The target was an aspartate/glutamate/uridylate kinase domain-containing protein from Ignisphaera aggregans.

Target sequence: MLLVLKVSGHLYKYPFKIVELMSVLEFLTSNGIGIAVVPGGSIFADSVRELQRVTGFNDDVAHWMAIKAMEVYGLLLKGFSKNFVEAYSLEDITEALNNKLIPIIMPYKLLRTYNELPHSWDITSDSISVYVAHLLNANLVALGKIVEGIVGFNGEIIKSTKIDVVLKFVEDELDPYTLKLAKEFKIPIAVFNILKPQLLNKITKLELDNYTLILP

Starting minibinder: QSKPQKLIKKFDDLFVEPADILEDMNEEYNSSSDDDEDDSESIEKYMEKALPAMEKFQKKVKKALEKFEEQ

Predicted complex (target, then binder):
Amino acid sequence: MLLVLKVSGHLYKYPFKIVELMSVLEFLTSNGIGIAVVPGGSIFADSVRELQRVTGFNDDVAHWMAIKAMEVYGLLLKGFSKNFVEAYSLEDITEALNNKLIPIIMPYKLLRTYNELPHSWDITSDSISVYVAHLLNANLVALGKIVEGIVGFNGEIIKSTKIDVVLKFVEDELDPYTLKLAKEFKIPIAVFNILKPQLLNKITKLELDNYTLILP
Amino acid sequence: QSKPQKLIKKFDDLFVEPADILEDMNEEYNSSSDDDEDDSESIEKYMEKALPAMEKFQKKVKKALEKFEEQ
């Protein structure tokens, strides 16, 4: 099994939760699960949005600067485990996985090479995670966010649903472009609270719990 | 030569410093003793440099925005 895990940029404020996450990832890899990490944009991507708003530089520039922002946050995450390796290419990712290490995706060079995504703010680190999962033929994308999952009409977390259902009502939990990519590539998505990294033990088995599983 | 092109170049440069600081910290972490590594001590050491680097970046961005708006 190969999982692409997106790690929220907000997690930097919770260093002991990052340690907890690394312990879970090490356990999963020791059990033969391949994991590739996509870093969020954190404060660095926020700064690109602010700078564009003030200066008016075009979306093409903003796109690539926001992707560079993800690499800086990835360097912070790497410092929490010696099992992490920076991965700048598909070859780097494959080598890390074959050595039972955890590639942290440095997406700038990769997405310059595989430049199929639109250069717009409709693209997020979640969208990039689905695209990377497509490039890797991954089985699952787990989006580690600061939300419990997707909220249904009754205020409760939806545990299992389909992309076409979610596209009709999702607002802030997950952008529609990410869902459209996952539908196109036929990749399931788990949306979970990254502050509860133990959920990955259930997510990697596609077992329902306090997270949302979205099937293509 | 235009204002937007000069600012774009400055923004690329804004990422260089935090990346360099984090890379240096990662090298120190990887080269330290492995057998006696304590997660608490390693985290404290990492955060002594990582958080200030994040805050310094935010301050530099704020200053760049203020300079542009004043012009």
């Amino acid at each position: 099994m190969l999982l692409v895990l997106k790690v929220s940029g907000h997690l930097y404020k919770y260093p002991f939760k990052i340690v907890e996450l690394m312990s879970v990832l090490e356990f999963l890899t020791s059990n033969g699960i391949g994991i590739a990490v996509v870093p969020g944009g954190s404060i660095f991507a926020d700064s690109v949005r602010e700078l564009q708003r003030v200066t008016g530089f075009n979306d093409d520039v903003a796109h690539w600067m926001a992707i560079k922002a993800m690499e800086v946050y990835g360097l912070l995450l790497k410092g929490f485990s010696k099992n992490f390796v920076e991965a700048y290419s598909l070859e780097d990712i494959t080598e890390a996985l074959n050595n039972k290490l955890i590639p942290i995706i440095m997406p700038y060079k990769l997405l310059r090479t595989y430049n199929e995504l639109p250069h717009s703010w409709d693209i997020t680190s979640d969208s990039i995670s689905v695209y990377v999962a497509h490039l890797l033929n991954a089985n699952l994308v787990a989006l580690g966010k600061i939300v419990e999952g997707i909220v249904g009409f009754n205020g409760e977390i939806i545990k299992s649903t389909k992309i076409d259902v979610v596209l009709k009502f999702v607002e802030d939990e997950l952008d529609p472009y990410t869902l459209k990519l996952a539908k196109e590539f036929k990749i399931p998505i788990a949306v979970f609270n990254i502050l509860k990294p133990q959920l990955l033990n259930k997510i990697t088995k596609l077992e329902l719990d306090n997270y949302t599983l979205i099937l293509p | 030569q235009s204002k937007p092109q000069k600012l774009i170049k400055k923004f690329d440069d804004l990422f260089v410093e935090p990346a360099d600081i984090l890379e240096d910290m990662n090298e120190e972490y990887n080269s330290s003793s492995d057998d006696d590594e304590d997660d608490s001590e390693s985290i404290e050491k990492y955060m002594e440099k990582a958080l200030p680097a994040m805050e310094k970046f935010q301050k530099k961005v704020k200053k760049a925005l203020e300079k542009f708006e004043e012009q």

All structures and effects described here came from computation, and none was measured by experiment.

The first variant was A19G, in the binder's first helix, where the alanine had only grazed V72 and L75 of the target. It was a far poorer predicted binder than the starting design, which remained the baseline. The glycine version could not be placed on the target with confidence. Such light contact hardly explains so large an effect, and the cause may have lain within the binder, since alanine stabilizes a helix while glycine makes it more flexible.

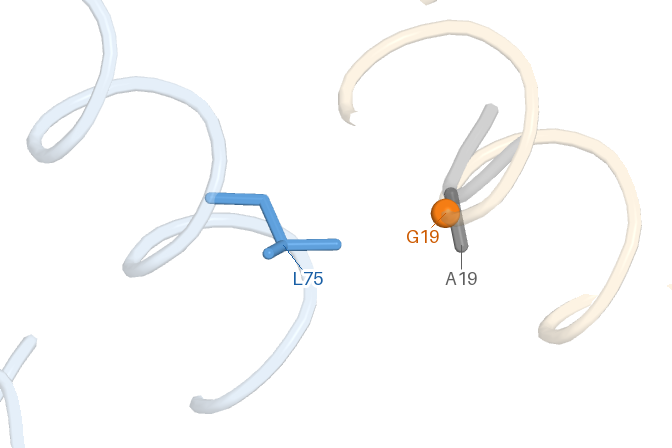
The A19G swap beside target L75, with the old side chain in gray, the new one in orange and the target in blue. Only one of the repeated predictions is pictured each time, with dashes for its possible hydrogen bonds; the discussion ignores those that don't recur across predictions.

Three swaps came together in F11V/I43V/F68Y. In the first helix, F11 had rested against target L51, T55, F57 and M65. In the second, I43 had met target P15, F16 and V19, and F68 had covered target V54 and T55. Computed binding went up sharply, and this variant became the baseline. The smaller V11 touched only target L51, V43 lay against target V19 and F80, and Y68 kept the partners of the phenylalanine. Binder L7 and I8 now reached target L51 and binder P4 met target T55, although binder F15 lost target K68, A69 and V72. Less bulk at position 11 may have let the start of the helix settle closer, but no single swap could be credited.

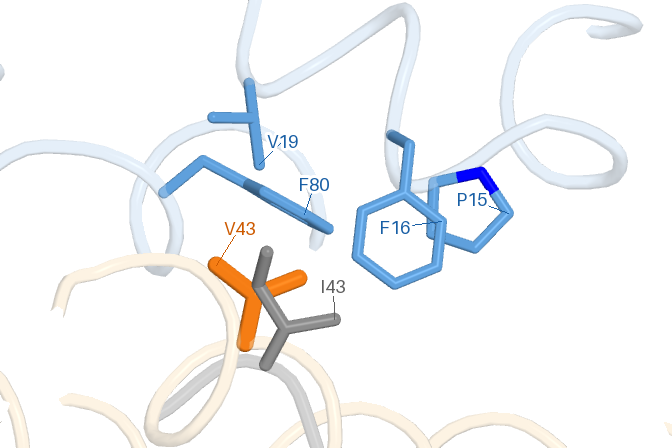
The I43V swap with target P15, F16, V19 and F80.

V11L/F15M/F57A altered both helices. Binder V11 had touched target L51, while the two phenylalanines had shared target F44, with F15 also reaching V48 and binder F57 reaching I43 and S47. The variant ranked far worse, gave no reliable model of the complex and was dropped. Removing both rings from around target F44 plausibly took away much of the buried hydrophobic surface, though the larger side chain at position 11 could also have contributed.

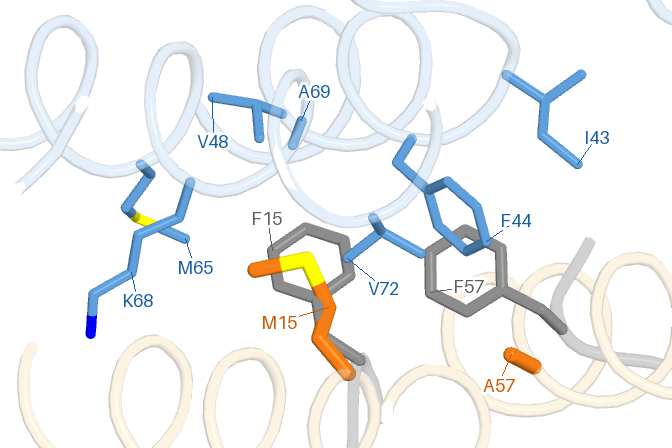
The F15M and F57A swaps with target I43, F44, V48, M65, K68, A69 and V72.

I8V shortened a first-helix side chain that had lain among target L51, F57 and M65. Predicted affinity fell, so the isoleucine stayed. Valine touched target F57 and V61 but no longer L51 or M65. Binder P4 also left target T55, and a salt bridge from binder E69 to target R53 disappeared, while binder V11 and F15 picked up contacts. The extra carbon of isoleucine probably helped to fill this hydrophobic patch and seat the end of the helix.

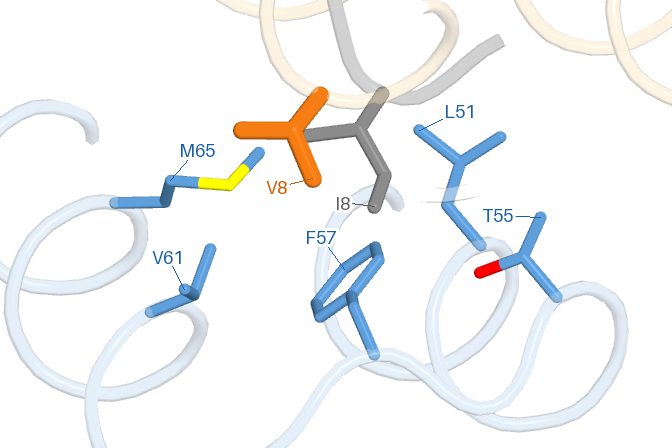
The I8V swap with target L51, T55, F57, V61 and M65.

N30P lay near the far end of the first helix, where the asparagine had brushed target K78 and K82. The swap was predicted to impair binding and was not kept. Proline made no lasting contact with the target, and farther along the interface binder I8 lost target L51 as V11 and F15 gained partners. Proline lacks the backbone NH needed for helical hydrogen bonding, so it may have distorted the helix while offering nothing in return.

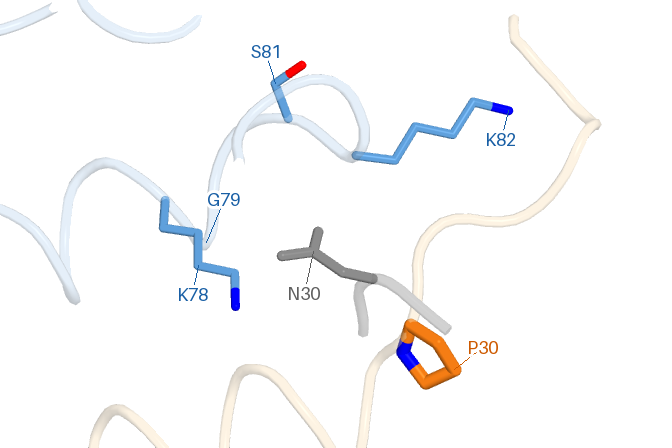
The N30P swap with target K78, G79, S81 and K82.

Next door, Y29K replaced a tyrosine that had only a glancing contact with target K82 in the baseline. The result was a better predicted binder and became the new baseline. The lysine formed a hydrogen bond to the backbone of target G79, while a backbone hydrogen bond from binder S32 to target K82 was lost. G79 sits near the end of a target helix, where exposed carbonyl groups can welcome a positively charged donor. A flexible lysine probably used that opportunity better than the loosely engaged ring had.

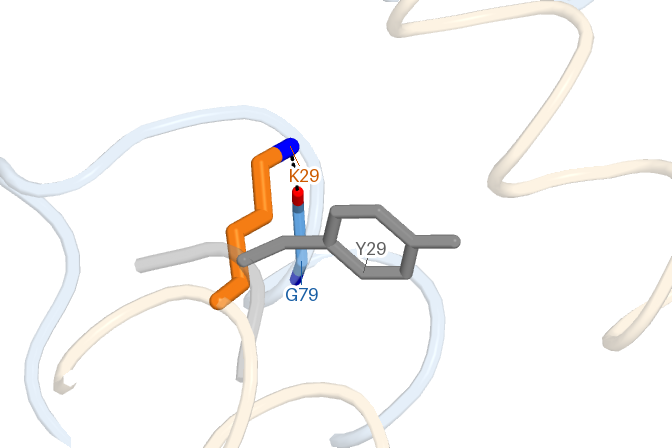
The Y29K swap with target G79.

I8M returned to the binder isoleucine, which at this stage sat against target L51 and F57. Computed binding went down steeply, and the baseline was unchanged. Methionine met target V61 and M65 instead, and binder P4 and E69 lost their contacts with target T55 and V54. Taken with the valine result, this suggested that hydrophobicity alone was insufficient here. Both the shorter side chain and the longer, unbranched one gave up target L51, which the shape of isoleucine seemed suited to reach.

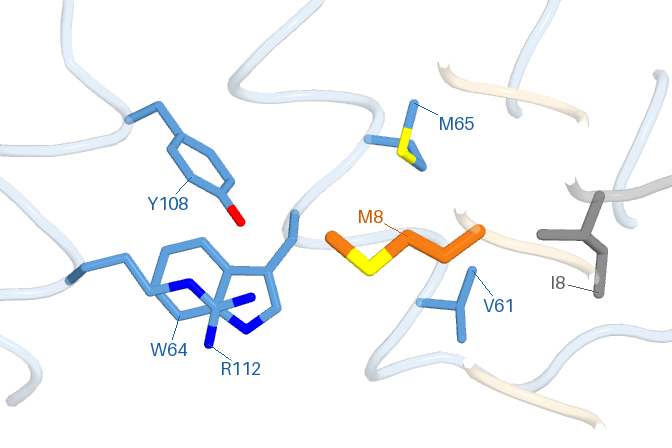
The I8M swap with target V61, W64, M65, Y108 and R112, the old binder laid onto the new pose.

In the middle of the first helix, P18Y exchanged a proline that had touched target F44 for an aromatic residue. The variant ranked about the same, and the proline was retained. Tyrosine kept target F44 and added V72, and binder F57 regained target I43. However, binder F57 and V61 both lost target S47, and binder V43 lost target P15. The ring was evidently accommodated, but its gains may have been offset by small shifts in the second helix.

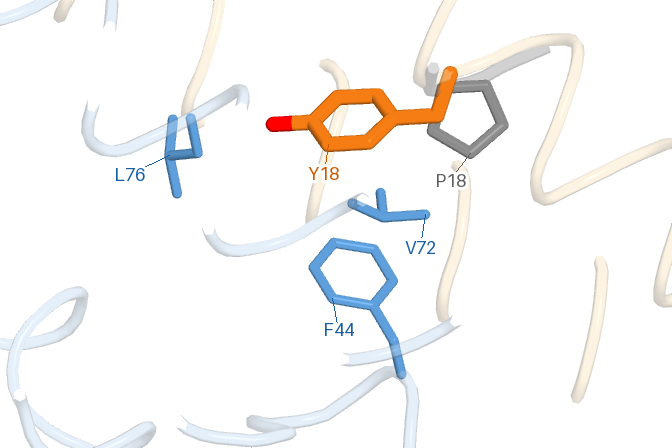
The P18Y swap with target F44, V72 and L76.

N30D/E44I/Y68W combined swaps at widely separated sites. Binder N30 had made no persistent contact, E44 in the second helix had leaned on target F16, and Y68 had covered target V54 and T55. Predicted affinity fell a long way, and none of these swaps was carried forward. D30 formed a salt bridge with target K78 and I44 still met F16, but W68 held only T55. Binder L7 and I8 lost target L51, and binder P4 lost T55, although I8 and V11 found other partners. The bulky tryptophan might have unsettled the neighboring ends of the two helices, but its effect was not isolated. A new salt bridge was clearly no guarantee of a net gain.

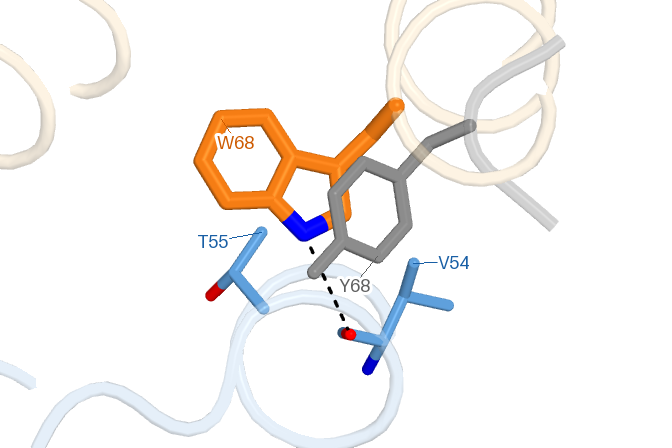
The Y68W swap with target V54 and T55.

L22N put an amide in place of a first-helix leucine that had nestled against target L75 and L76. It ranked far worse, with no dependable bound arrangement, and was discarded. Asparagine is close to leucine in size, but burying it against two leucines would strip water from its polar groups without supplying hydrogen-bond partners. It also favors helices less. The position therefore appeared to need a nonpolar side chain.

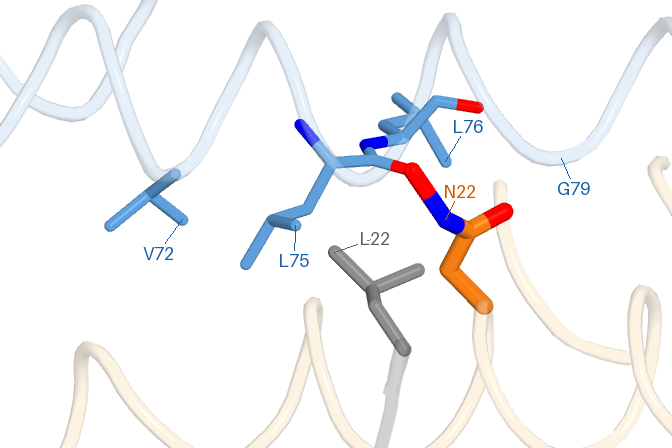
The L22N swap with target V72, L75, L76 and G79.

The same swap recurred in I8G/F15L/L22N, all along the first helix. Binder I8 had contacted target L51 and F57, F15 had contacted target F44 and V48, and L22 had contacted the target's leucine pair. This too was a far poorer predicted binder, without a convincing model of the complex, and the baseline stood. Because L22N had produced such a loss alone, the variant revealed little about the other swaps, beyond their failure to compensate.

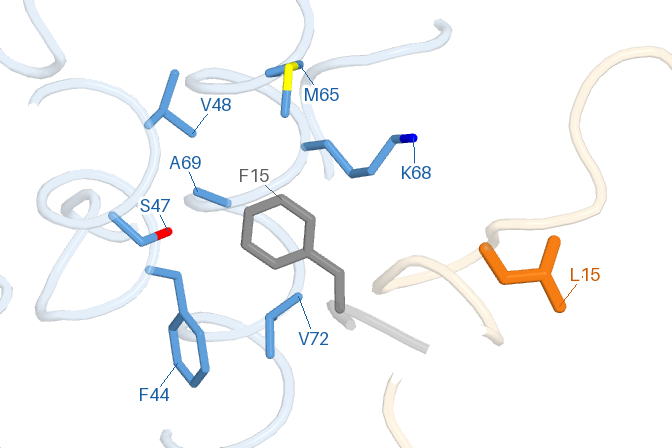
The F15L swap with target F44, S47, V48, M65, K68, A69 and V72, the variant laid onto the earlier design's pose.

L22I/M54R/F57L involved the center of the interface. Binder L22 had lain on target L75 and L76. In the second helix, M54 had reached target Y12, I43, F44 and L76, and binder F57 had met target F44 and S47. The combination was predicted to impair binding severely and was set aside, its position on the target left uncertain. A charged arginine in the largely nonpolar site of the methionine was the most obvious suspect. The altered branching at position 22 and the loss of the ring at 57 could have mattered as well.

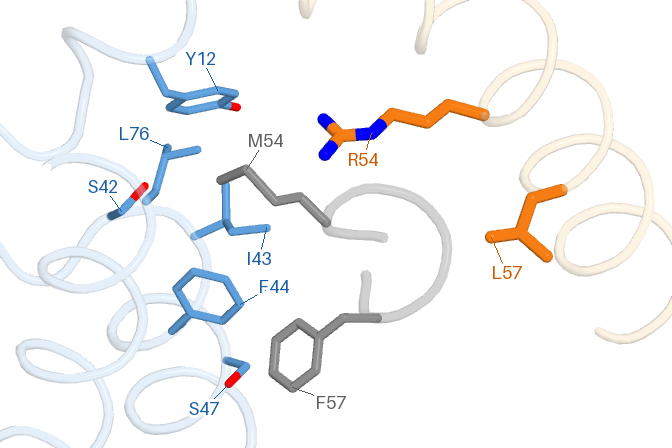
The M54R and F57L swaps with target Y12, S42, I43, F44, S47 and L76, the variant laid onto the earlier design's pose.

N30F placed a phenylalanine where the binder's asparagine still had no regular partner on the target. Predicted affinity rose, and the variant was adopted as the baseline. The ring lay against target G79, S81 and K82, where a helix gives way to a loop. Glycine leaves its backbone accessible and lysine has a long aliphatic stem, so even this rather polar stretch could offer a ring some surface to cover. Unlike the proline tried earlier, phenylalanine probably extended the interface without disturbing the binder's helix.

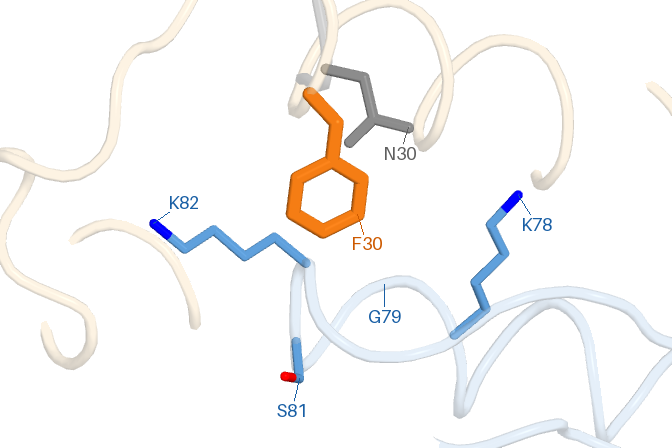
The N30F swap with target K78, G79, S81 and K82.

S40E lengthened a residue near the start of the second helix, where the serine had just skimmed target F16. Computed binding was essentially unchanged, and the serine stayed. Glutamate made fuller contact with F16, while binder Y46 lost its hydrogen bond to the backbone of target L75. The two effects may have canceled, or this peripheral position may simply have mattered little.

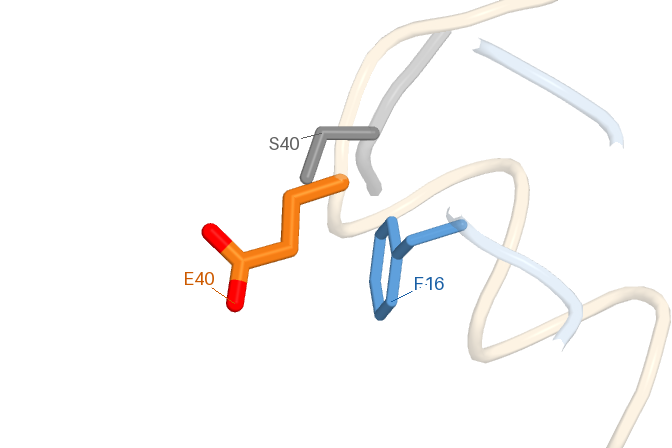
The S40E swap with target F16.

Y46G/M54I/L65K ran along the second helix. Binder Y46 had hydrogen-bonded to the backbone of target L75 and L76 while resting on L76, G79 and F80. M54 had touched target Y12, I43 and F44, and L65 had touched target E50, L51 and V54. The variant ranked far worse and was rejected, with no credible placement on the target. Glycine removed both the ring and the hydroxyl of the tyrosine, isoleucine changed the shape at position 54, and lysine brought charge to a partly hydrophobic patch. Any of these could have been costly, and their shares could not be separated.

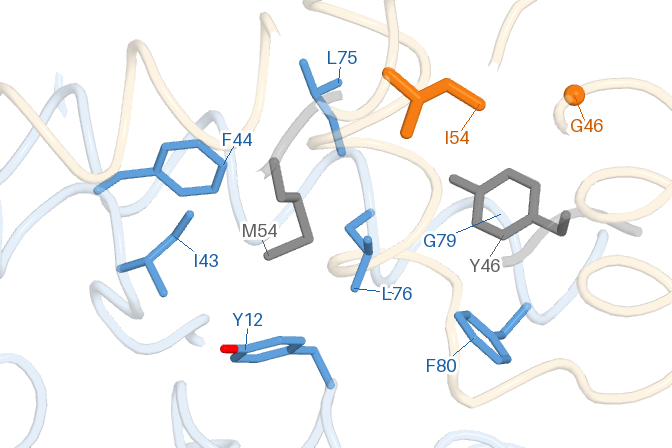
The M54I and Y46G swaps with target Y12, I43, F44, L75, L76, G79 and F80, the variant laid onto the earlier design's pose.

M54N tested the binder's methionine alone, at its site among target Y12, I43 and F44. Computed binding dropped heavily, no bound structure could be trusted, and the methionine was kept. A short polar side chain would probably leave this hydrophobic hollow underfilled. Arginine and isoleucine had also appeared here in much poorer variants, albeit with other swaps, which was consistent with a preference for a long, flexible, nonpolar residue.

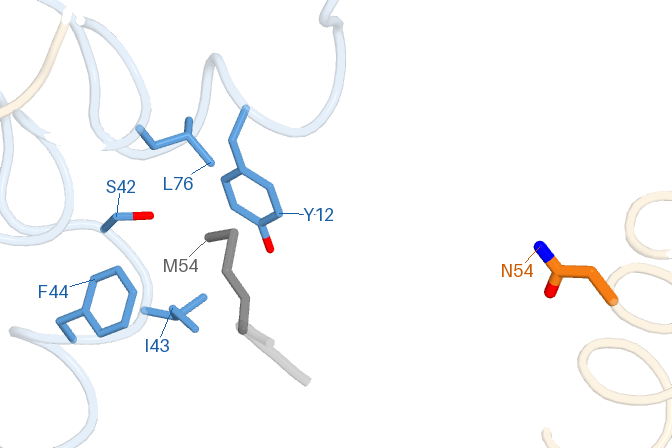
The M54N swap with target Y12, S42, I43, F44 and L76, the variant laid onto the earlier design's pose.

V61W enlarged a second-helix valine that had touched target S47. It was a poorer predicted binder, and the baseline held. Tryptophan hydrogen-bonded to the backbone of target S47 and spread across S47, V48 and L51, and binder P18 gained target V72. Yet binder I8 lost target L51 and binder L7 lost target T55. The large ring probably competed with the first helix for space, so that richer local contact came at the expense of the overall fit.

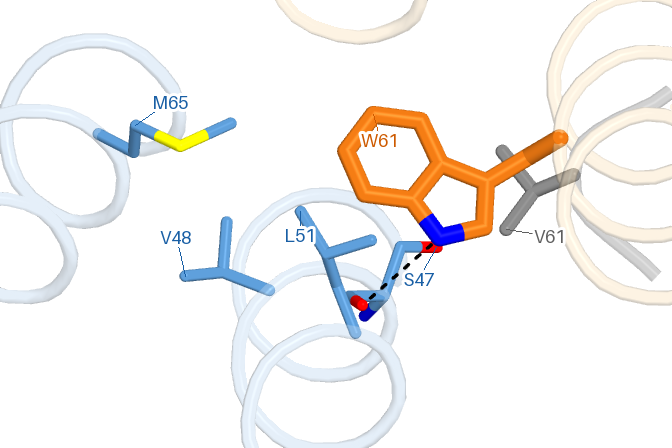
The V61W swap with target S47, V48, L51 and M65.

The best design overall was the N30F variant, which carried F11V/Y29K/N30F/I43V/F68Y relative to the start. It was a far better predicted binder than the starting design, and its interface was modelled with confidence.

Final sequence: QSKPQKLIKKVDDLFVEPADILEDMNEEKFSSSDDDEDDSESVEKYMEKALPAMEKFQKKVKKALEKYEEQ

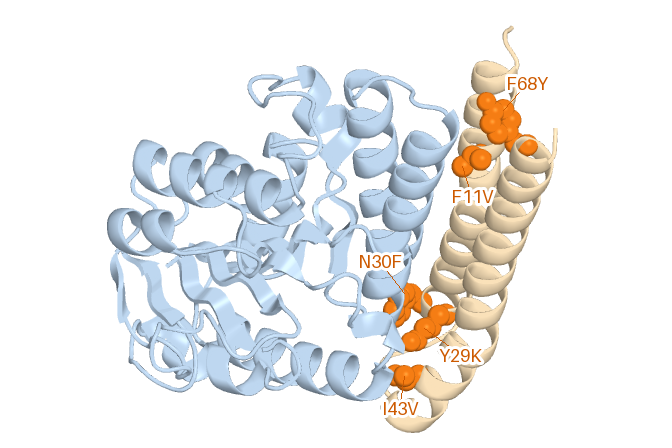
The whole final complex, with the target in pale blue, the binder in pale orange and the side chains that differ from the start as orange spheres.

For this target, the predictions favored two helices laying well-fitted nonpolar side chains over a broad hydrophobic face. The clearest requirements were binder L22 against target L75 and L76, binder M54 among target Y12, I43 and F44, and binder I8 against target L51 and F57. Binder F15 and F57 around target F44, Y46 by target L76 and F80, and L65 by target L51 and V54 also appeared to carry the interface, though they were changed only in combinations. Valines at binder positions 11 and 43 and tyrosine at 68 were favored as a set.

At the edge, the predictions favored a hydrogen-bond donor at binder position 29 for the backbone of target G79, and an aromatic ring at 30 over target G79, S81 and K82. Salt bridges from binder D12 to target K68 and from binder D35 to target K82 were present but untested, and binder positions 18 and 40 tolerated the larger residues tried. The changes to avoid were polar side chains at binder positions 22 and 54, glycine at 19, proline at 30, a shorter or unbranched residue at 8, and bulk at 61 that could crowd the first helix away from target L51.